# Reworking a Nanobody Surface Against an Hpt Domain Protein

The target is an Hpt domain-containing protein from Cryobacterium. Every structure here is computed, and every verdict on binding is a prediction resting on how a modelled interface scored, not a measurement.

Target sequence: MTREEGAHLEQAALRDLDEQLGGDSVPQQRFVGDFVALWGVRTERLERALDHAHLHDADVVLLSIRSTSRMLGAVRLEAEAALMHRAVLRGDVSVARAHLPRLCSLGTEACRDLKAHFSL

Starting nanobody, numbered sequentially along the chain: QVQLQESGGGLVQPGGSLRLSCAASGSISSLSVMGWYRQTPGNQRELVATILGNRFADYADSLKGRFTISRENAENTVYLQMNSLKPEDTAIYYCKYLRLGSAADPPSYWGQGTQVTVSS

In silico complex, binder last:
């Protein structure tokens, strides 16, 4: 693993989310907690959708991952999800599936960083 | 229980412009993505554009530069400005709403569709 390959949390995004939620950390902690708690299930659903070429399901999951990653400042996870999402939109299942190991690794690192940042 | 109502479709000459709108009502969340897909007979719906909040727009690669998505926060309405229309843009255009955050199978909703026809 090279330097800077882990999930980097962009602090400006976390500050923007906090301000959007009125500066009260309770709603932000719940949003983060849900992301962390659901990560495993989301990756399992995504893998299943790709294995069965259920591209509508893959689209939904990847759009959710891209969007929540952007809101949480997980910039590397967002970028990988976007590459994977574009492959799904082209119907290129094999390319999308090739991104899955890196997506999972970046998501695990993002979850670790979020737990540390929010003391979860 | 989100309802979506599209409008603004119609018949237009090649090179013309249309502006589609989609009003969302019901259990609306600020933590959501809205977007446009389109469908021709015999094909799956394809993504046209998405917007997270009112800031982060993304587009299908082939449509970038001709179409612009925007969102009015106060009215929960998303717009698609379509310029330089071509006959191949003829399709039913569907609005989609995706709630973020709280479920592994995130709820998403579709509108009824609005027809766009580009012909001389």
């Amino acid at each position: 693993m090279t330097r800077e390959e882990g999930a980097h949390l962009e602090q400006a995004a976390l500050r923007d989310l906090d301000e959007q939620l009125g500066g009260d950390s309770v709603p932000q902690q719940r949003f983060v907690g849900d992301f962390v708690a659901l990560w495993g299930v989301r990756t399992e659903r995504l893998e299943r959708a790709l294995d069965h070429a259920h591209l509508h399901d893959a689209d939904v999951v990847l759009l959710s991952i891209r969007s929540t990653s952007r809101m949480l400042g997980a910039v590397r996870l967002e970028a990988e999800a976007a590459l994977m999402h574009r492959a799904v939109l082209r119907g290129d299942v094999s390319v999308a599936r090739a991104h899955l190991p890196r997506l999972c690794s970046l998501g695990t690192e993002a979850c670790r960083d979020l737990k540390a940042h929010f003391s979860l | 229980q989100v309802q979506l109502q599209e409008s603004g479709g119609g018949l237009v000459q090649p090179g013309g412009s249309l502006r589609l709108s989609c009003a969302a009502s019901g259990s609306i969340s600020s933590l959501s993505v809205m977007g446009w897909y389109r469908q021709t007979p015999g094909n799956q719906r394809e993504l046209v554009a998405t917007i997270l909040g009112n800031r982060f727009a993304d587009y299908a690669d082939s449509l970038k530069g001709r179409f612009t998505i925007s969102r009015e926060n106060a009215e929960n309405t998303v717009y698609l400005q379509m310029n330089s229309l071509k006959p191949e843009d003829t399709a039913i255009y569907y609005c989609k709403y995706l709630r973020l955050g709280s479920a592994a199978d995130p709820p998403s909703y579709w509108g009824q569709g609005t027809q766009v026809t580009v012909s001389s």

## The CDR3 tip and the outer edge of CDR2

The first mutant carried two CDR3 swaps, Leu100Asn and Ala103Arg. In the starting design, the binder's Leu100 lay against the target's Ser64, Ser67 and Thr68, while the backbone of Ala103 hydrogen-bonded to Arg42. With both swaps in place, binding was predicted to fall, so the starting design remained the running best. Asn100 held no steady contact, whereas Arg103 kept the backbone bond. The binder's Arg55 also lost its salt bridge to Asp16. A likely factor is that polar Asn replaced Leu's greasy contact surface.

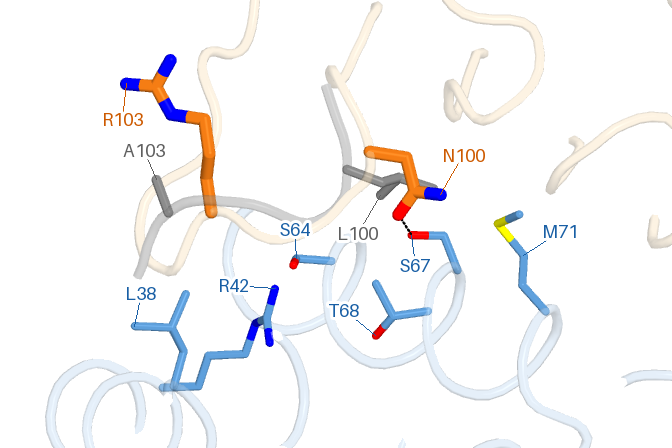
Leu100Asn and Ala103Arg, with the old side chains in gray, the new ones in orange and target residues including Arg42, Ser64, Ser67 and Thr68 in blue. In every panel, a dashed line is a polar contact in that particular model; the text counts only contacts that most of the models share.

The next mutant paired Phe56Tyr in CDR2 with Ala103Asn in CDR3. Phe56 had rested on the target's Arg70, and Ala103 again supplied the backbone bond to Arg42. Under these swaps, the interface was predicted to become neither stronger nor weaker, and the running best was kept. Tyr56 still covered Arg70 and added a hydrogen bond to Asp16, while Asn103 merely grazed Leu38. Perhaps the bond gained at one position offset the bond lost at the other.

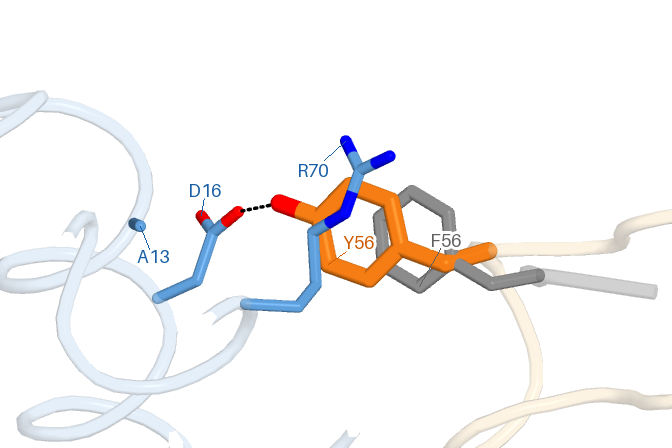
Phe56Tyr beside the target's Ala13, Asp16 and Arg70.

## CDR1 and the CDR2 arginine

Ser30Thr, Val33His and Arg55Met came together in the following mutant. Ser30 had only brushed the target's Gln20, Val33 had sat against Leu63, and Arg55 had formed a salt bridge with Asp16. It was through these three swaps that the binder was modified, and its affinity for the target was predicted to fall sharply. The running best stood. The model gave no trustworthy pose, so there are no new contacts to read. Met55 is uncharged and could not have paired with Asp16, but that may be only part of the story.

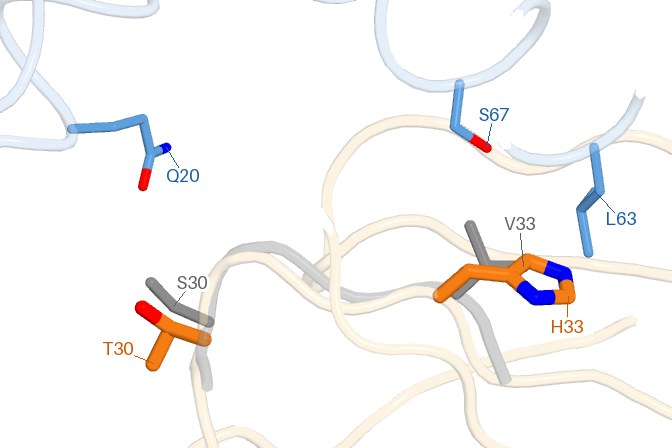
Val33His and Ser30Thr near the target's Gln20, Leu63 and Ser67.

## The turn of CDR3

Gly101Phe and Pro106Gln were the next two swaps. Gly101 had made only light contact with the target's Phe31, Asp34, Leu38, Arg42 and Thr68, and Pro106 had covered Val60. With this pair in place, binding was predicted to fall, and the running best did not change. Phe101 pressed firmly on all five residues that Gly101 had skimmed, yet Gln106 touched Val60 and Arg45 only lightly. The binder's Leu52 lost its packing on Arg70, and Asp105 its packing on Arg45. The contacts do not settle which swap did the harm; they do show that added bulk was not enough.

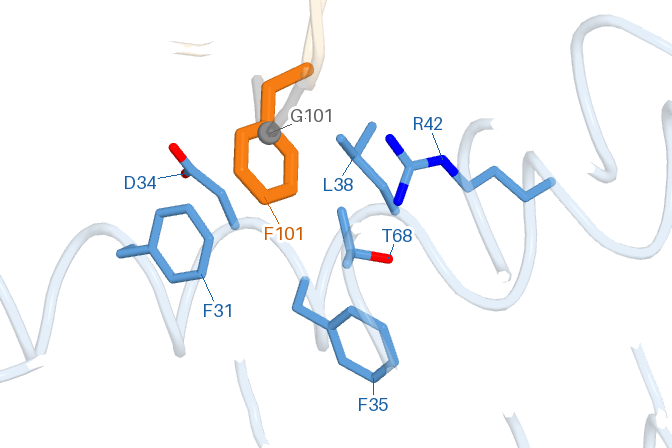
Gly101Phe among the target's Phe31, Asp34, Leu38, Arg42 and Thr68.

## Leucines and their neighbours across three loops

One mutant changed all three loops: Leu31Trp, Phe56Ala and Leu100Thr. Leu31 had lain on the target's Phe31 and Met71, Phe56 on Arg70, and Leu100 on Ser64, Ser67 and Thr68. Under these swaps, the interface was predicted to become much weaker, leaving the running best in place. Trp31 reached Leu21 as well, and Ala56 moved onto Met71, but Thr100 made only faint contacts. The whole pose shifted, and Arg55 lost Asp16. Trimming two large nonpolar side chains probably cost more than Trp31 added.

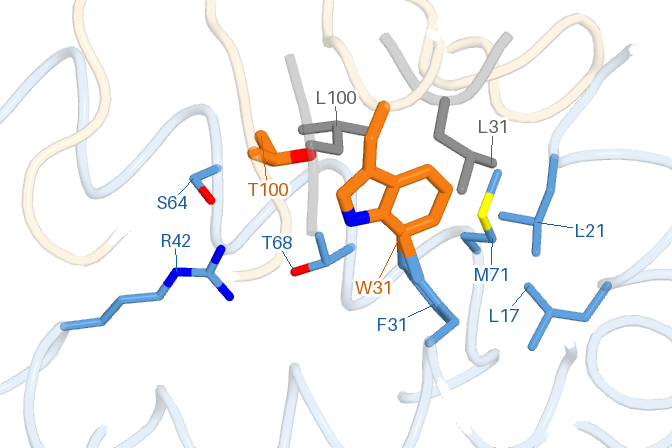
Leu31Trp and Leu100Thr near the target's Leu21, Phe31, Ser64, Thr68 and Met71.

Leu31Asn, Leu52Val and Ser102Asp made up the next mutant. Leu31 had covered the target's Phe31 and Met71; Leu52 had covered Ser67, Arg70 and Met71; Ser102 had skimmed Asp34 and Leu38. It was through these swaps that the binder was modified, and its affinity was predicted to hold steady. The running best was retained. Asn31 made only weak contacts, Val52 kept Ser67 and Met71, and Asp102 behaved much like Ser102. Elsewhere, the binder's Val33 gained Ser67 and Pro106 lost Val60, so gains and losses may have balanced.

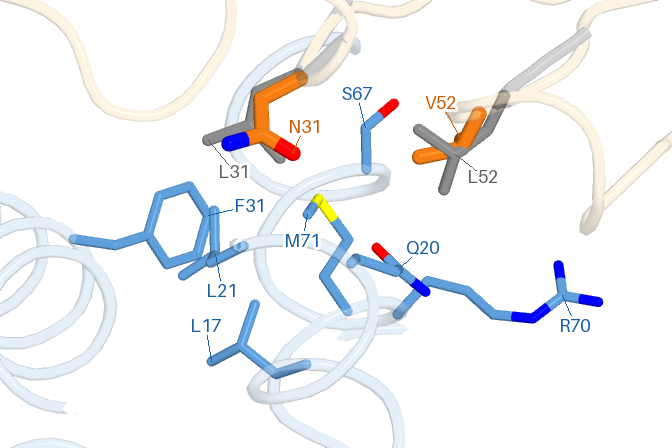
Leu31Asn and Leu52Val near the target's Gln20, Phe31, Ser67, Arg70 and Met71.

## The middle of CDR2 and the start of CDR3

Gly53Ser, Phe56Tyr and Leu98Ile were combined next. Gly53 had no steady contact, Phe56 lay on the target's Arg70, and Leu98 sat against Leu63 and Ser64. With these three swaps in place, binding was predicted to rise, and this mutant became the running best. Ser53 hydrogen-bonded to Gln20, Tyr56 both covered and hydrogen-bonded to Arg70, and Ile98 kept Leu63. The binder's Arg55 lost its bridge to Asp16, evidently a tolerable loss here. Polar Ser53 meeting polar Gln20 is a plausible contributor, though the three swaps share the credit.

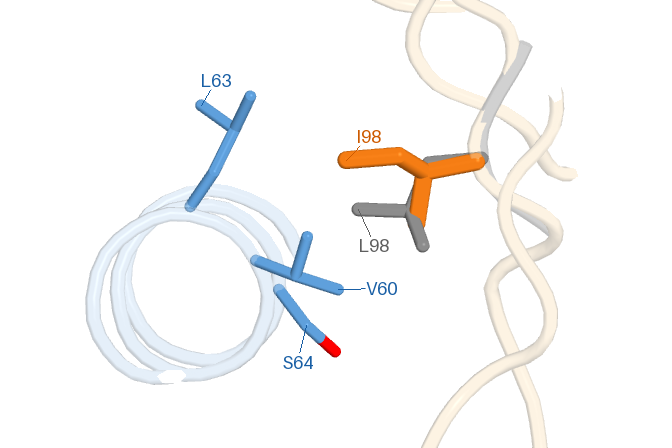
Leu98Ile beside the target's Val60, Leu63 and Ser64.

From that design, the next mutant took Leu52Thr and Ala103Gly. Leu52 had packed against the target's Ser67, Arg70 and Met71, and Ala103 had used its backbone to bond Arg42. Under these swaps, the interface was predicted to become stronger, and both were carried forward in a new running best. Thr52 kept Ser67 and Met71, and Gly103 kept the backbone bond. Nearby, the binder's Val33 reached Ser67 and Asn54 reached Gln20 and Met71, while Leu31 gave up several contacts. The smaller Thr may have given its neighbours room to settle.

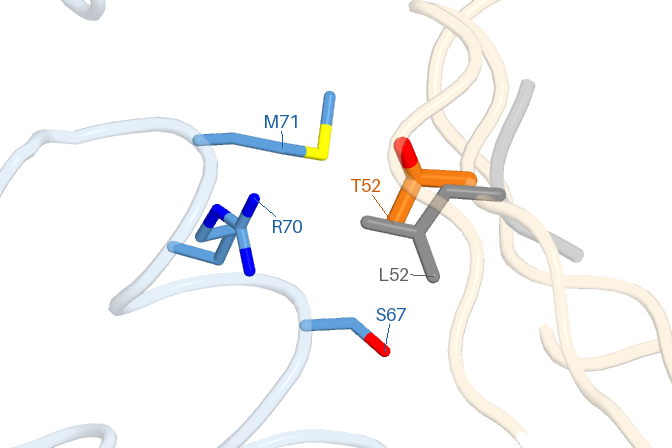
Leu52Thr beside the target's Ser67, Arg70 and Met71.

Tyr56His and Ile98Ser followed. In the running best, Tyr56 now hydrogen-bonded to the target's Asp16 and covered Arg70 and Met71, and Ile98 lay on Val60 and Leu63. It was through this pair that the binder was modified, and its affinity was predicted to fall sharply. The running best held. His56 turned to Arg70 alone, and Ser98 found no steady contact. The binder's Asp58 and Asp61 gained salt bridges to Arg86, but these did not compensate. Small, polar Ser is probably a poor stand-in for Ile beside Val60 and Leu63.

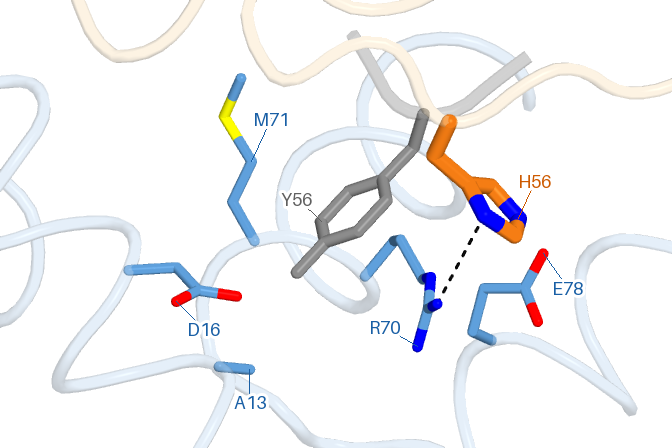
Tyr56His near the target's Asp16, Arg70 and Met71.

## Along CDR3, with CDR2 alongside

Ile98Leu, Leu100Glu and Gly101Lys were tried together. Ile98 had covered the target's Val60 and Leu63, Leu100 had covered Phe31, Ser64 and Ser67, and Gly101 had brushed Phe31 and Asp34. With these swaps in place, binding was predicted to fall by a wide margin, and the running best stayed. Leu98 packed on Leu63 and Ser64, Glu100 kept only a hydrogen bond to Ser67, and Lys101 just reached Arg42. Tyr56 also lost its bond to Asp16. Putting a charge where Leu100 had met Phe31 is a likely part of the cost.

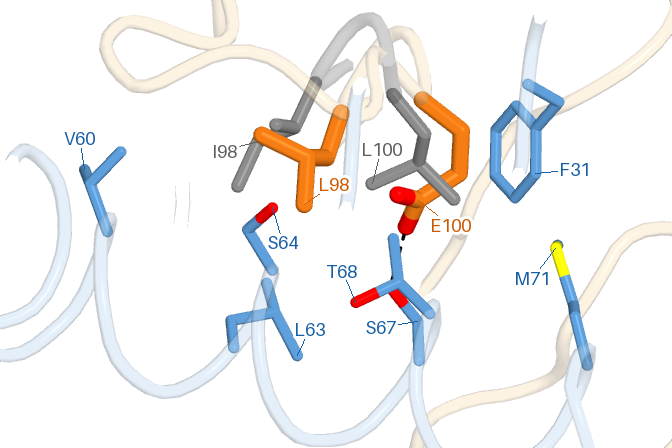
Leu100Glu and Ile98Leu near the target's Phe31, Val60, Leu63, Ser64 and Ser67.

The next mutant held Ser53Asn, Tyr56Phe and Ala104Ser. Ser53 had hydrogen-bonded to the target's Gln20, Tyr56 had bonded to Asp16 while covering Arg70 and Met71, and Ala104 had rested on Val41. Under these swaps, the interface was predicted to become far weaker, so none was kept. Asn53 only skimmed Gln20 and Met71, Phe56 retained Arg70 alone, and Ser104 lightly touched Leu38 and Arg42. Phe lacks Tyr's hydroxyl and so cannot make the bond to Asp16, which probably contributed.

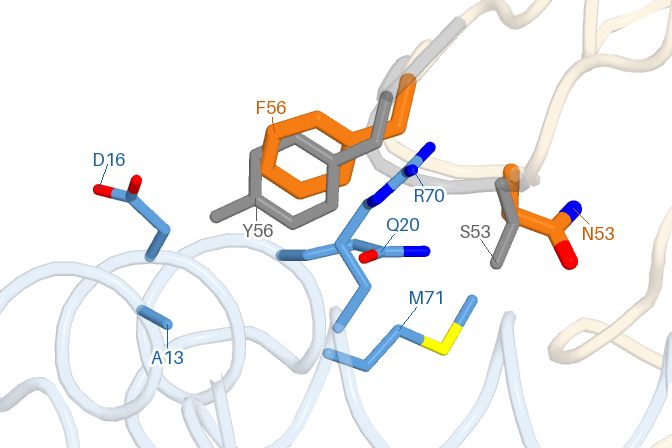
Tyr56Phe and Ser53Asn near the target's Asp16, Gln20, Arg70 and Met71.

Asn54His, Tyr56Val and Ile98Arg came next. Asn54 had lain on the target's Gln20 and Met71, Tyr56 had its bond to Asp16 and its cover over Arg70 and Met71, and Ile98 had sat on Val60 and Leu63. It was through these swaps that the binder was modified, and its affinity was predicted to drop heavily. The running best was unchanged. No reliable pose emerged, so the contacts explain nothing directly. A charged Arg facing nonpolar Val60 and Leu63 is one plausible problem.

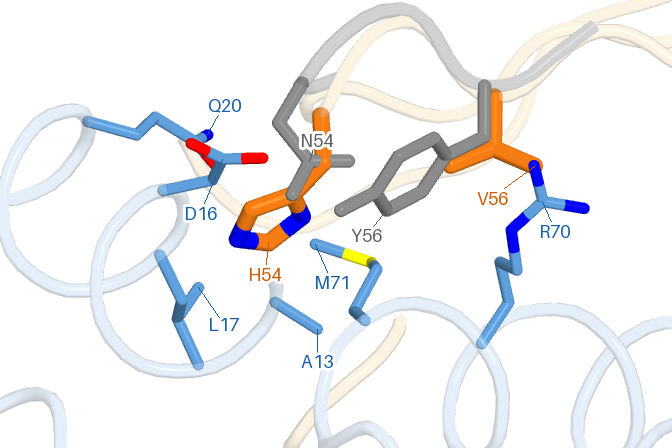
Tyr56Val and Asn54His, laid onto the earlier design's pose, near the target's Asp16, Gln20, Arg70 and Met71.

Another mutant combined Tyr56Leu, Leu100Ile and Gly101Asn. Tyr56 had served Asp16, Arg70 and Met71 on the target; Leu100 had covered Phe31, Ser64 and Ser67; Gly101 had brushed Phe31 and Asp34. With these swaps in place, binding was predicted to fall far, and the running best remained. Asn101 gained hydrogen bonds to Arg42 and to the backbone of Phe31, but Ile100 moved to Thr68 and Met71, and Leu56 lost the bond to Asp16. Leu cannot form that bond, a likely share of the loss.

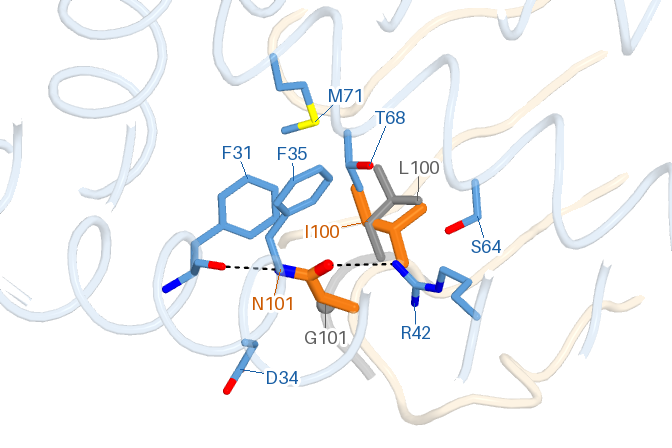
Leu100Ile and Gly101Asn near the target's Phe31, Asp34, Arg42, Ser64 and Thr68.

## The rims of CDR1 and CDR3

Ser30Asp, Ser102Ala and Gly103Ser were next. The backbones of Ser30 and Gly103 had bonded to the target's Gln20 and Arg42, and Ser102 had grazed Leu38 and Arg42. Under these swaps, the interface was predicted to become neither stronger nor weaker, and the running best was kept. Asp30 lost its contact, Ala102 still made light ones, and Ser103 preserved the backbone bond to Arg42. A small side chain at 103 probably matters little when the backbone makes the bond.

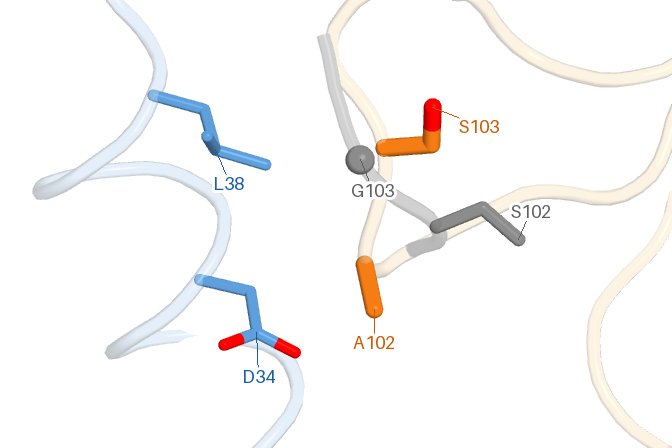
Ser102Ala and Gly103Ser beside the target's Asp34 and Leu38.

## CDR2 and CDR3 together

Asn54Ser, Ile98Leu and Pro107Tyr formed the next mutant. Asn54 had covered the target's Gln20 and Met71, Ile98 had covered Val60 and Leu63, and Pro107 had touched nothing steadily. It was through these swaps that the binder was modified, and its affinity was predicted to rise. All three passed into a new running best. Ser54 formed a backbone hydrogen bond to Gln20, Leu98 held Leu63 and Ser64, and Tyr107 only grazed Val60. The binder's Asp105 gained a salt bridge to Arg42, an attraction of opposite charges that may have helped; no single swap can be credited.

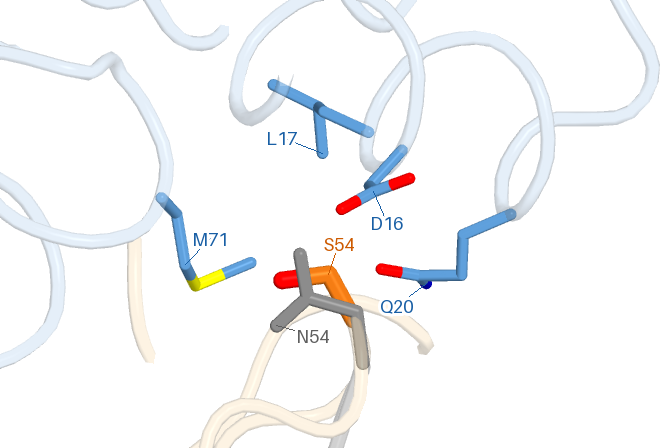
Asn54Ser near the target's Asp16, Leu17, Gln20 and Met71.

Leu31Ser, Ser53Asn and Ser102Lys were then made together. Leu31 had packed on the target's Leu21 and Phe31, Ser53 had hydrogen-bonded to Gln20, and the backbone of Ser102 had bonded to Asp34. With these swaps in place, binding was predicted to fall heavily, and the running best survived. Ser31 and Lys102 kept only slight contacts, and Asn53 had none that was steady. Small, polar Ser31 probably covers Leu21 and Phe31 poorly, though the other two losses may matter as much.

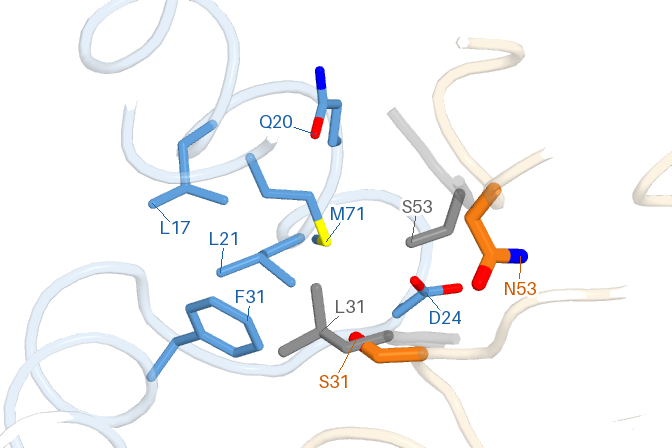
Leu31Ser and Ser53Asn near the target's Gln20, Leu21 and Phe31.

Tyr56Trp, Gly103Arg and Asp105Ser followed. Tyr56 had packed on the target's Ala13, Asp16 and Arg70 and hydrogen-bonded to Asp16; the backbone of Gly103 had bonded to Asp34; Asp105 had bridged to Arg42. Under these swaps, the interface was predicted to become weaker, so the running best stayed. Trp56 sat on Arg70 and Glu78 without the bond to Asp16. Arg103 gained a salt bridge to Asp34, but uncharged Ser105 could not replace the one to Arg42, a probable part of the deficit.

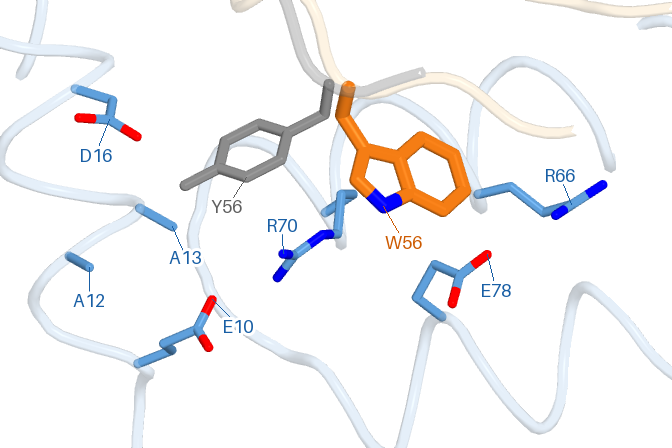
Tyr56Trp near the target's Ala13, Asp16, Arg70 and Glu78.

The last mutant brought Ser30Glu, Leu98Phe and Ser102Thr. The backbones of Ser30 and Ser102 had bonded to the target's Gln20 and Asp34, and Leu98 had lain on Leu63 and Ser64. It was through these swaps that the binder was modified, and its affinity was predicted to fall sharply. None was adopted. Glu30 kept its backbone bond and Phe98 its two partners, but Thr102 only brushed Asp34, and Asp105 lost its bridge to Arg42. Phe's extra bulk may have disturbed its surroundings, though the contacts do not prove it.

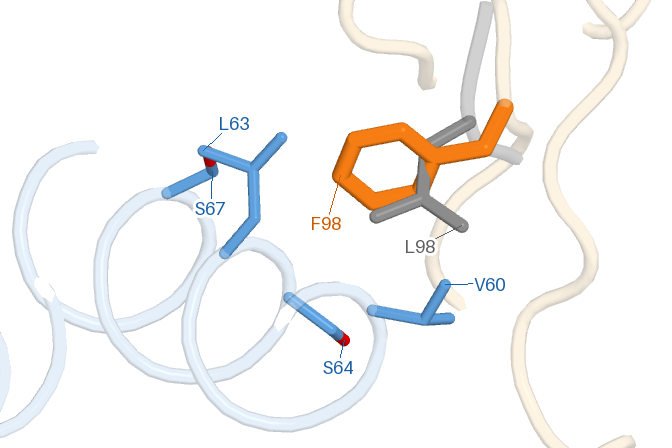
Leu98Phe near the target's Val60, Leu63, Ser64 and Ser67.

The overall best was therefore the mutant that introduced Asn54Ser, Ile98Leu and Pro107Tyr. It differs from the start by Leu52Thr, Gly53Ser, Asn54Ser, Phe56Tyr, Ala103Gly and Pro107Tyr, and was predicted to bind far better.

Best design: QVQLQESGGGLVQPGGSLRLSCAASGSISSLSVMGWYRQTPGNQRELVATITSSRYADYADSLKGRFTISRENAENTVYLQMNSLKPEDTAIYYCKYLRLGSGADPYSYWGQGTQVTVSS

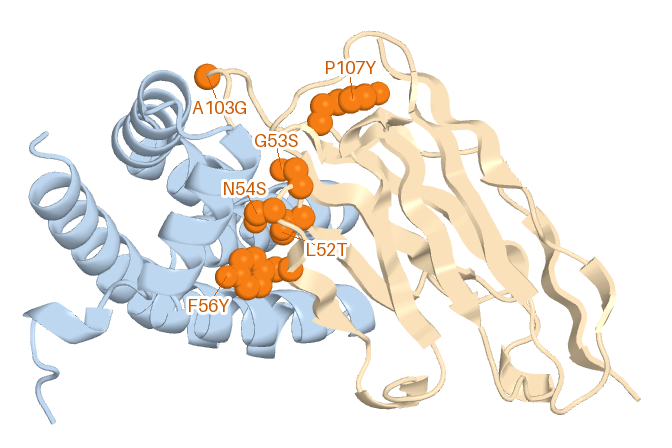
The whole complex, with the target in pale blue, the binder in pale orange and the side chains that differ from the start shown as orange spheres.

## What this target wants from a binder

The predictions favor nonpolar side chains at the centre. Leu100 suits Phe31, Ser64 and Ser67: Asn, Thr, Glu and even Ile appeared there only in weaker mutants. Position 98 accepts Leu or Ile near Leu63, while Ser, Arg and Phe accompanied losses. Leu31 is a sensible choice, though Asn was once tolerated.

In CDR2, Tyr56 is favored for combining an aromatic ring over Arg70 with a hydrogen bond to Asp16; every replacement tried for it came with a decline. Ser53 suits Gln20, and Asn there twice accompanied a large loss. A compact Thr fits at 52.

Charge should be matched. Asp58 with Arg66 and Lys96 with Asp59 persisted in the best design and were never varied, so their value is inferred from contacts alone. Asp105 can pair with Arg42.

Keep position 101 as Gly and position 103 small, since bulkier or charged choices there brought no predicted gain. Above all, avoid charged side chains against Phe31, Val60 and Leu63, and don't count new contacts as progress by themselves. Most swaps were tested in company, so these are leanings, not isolated effects.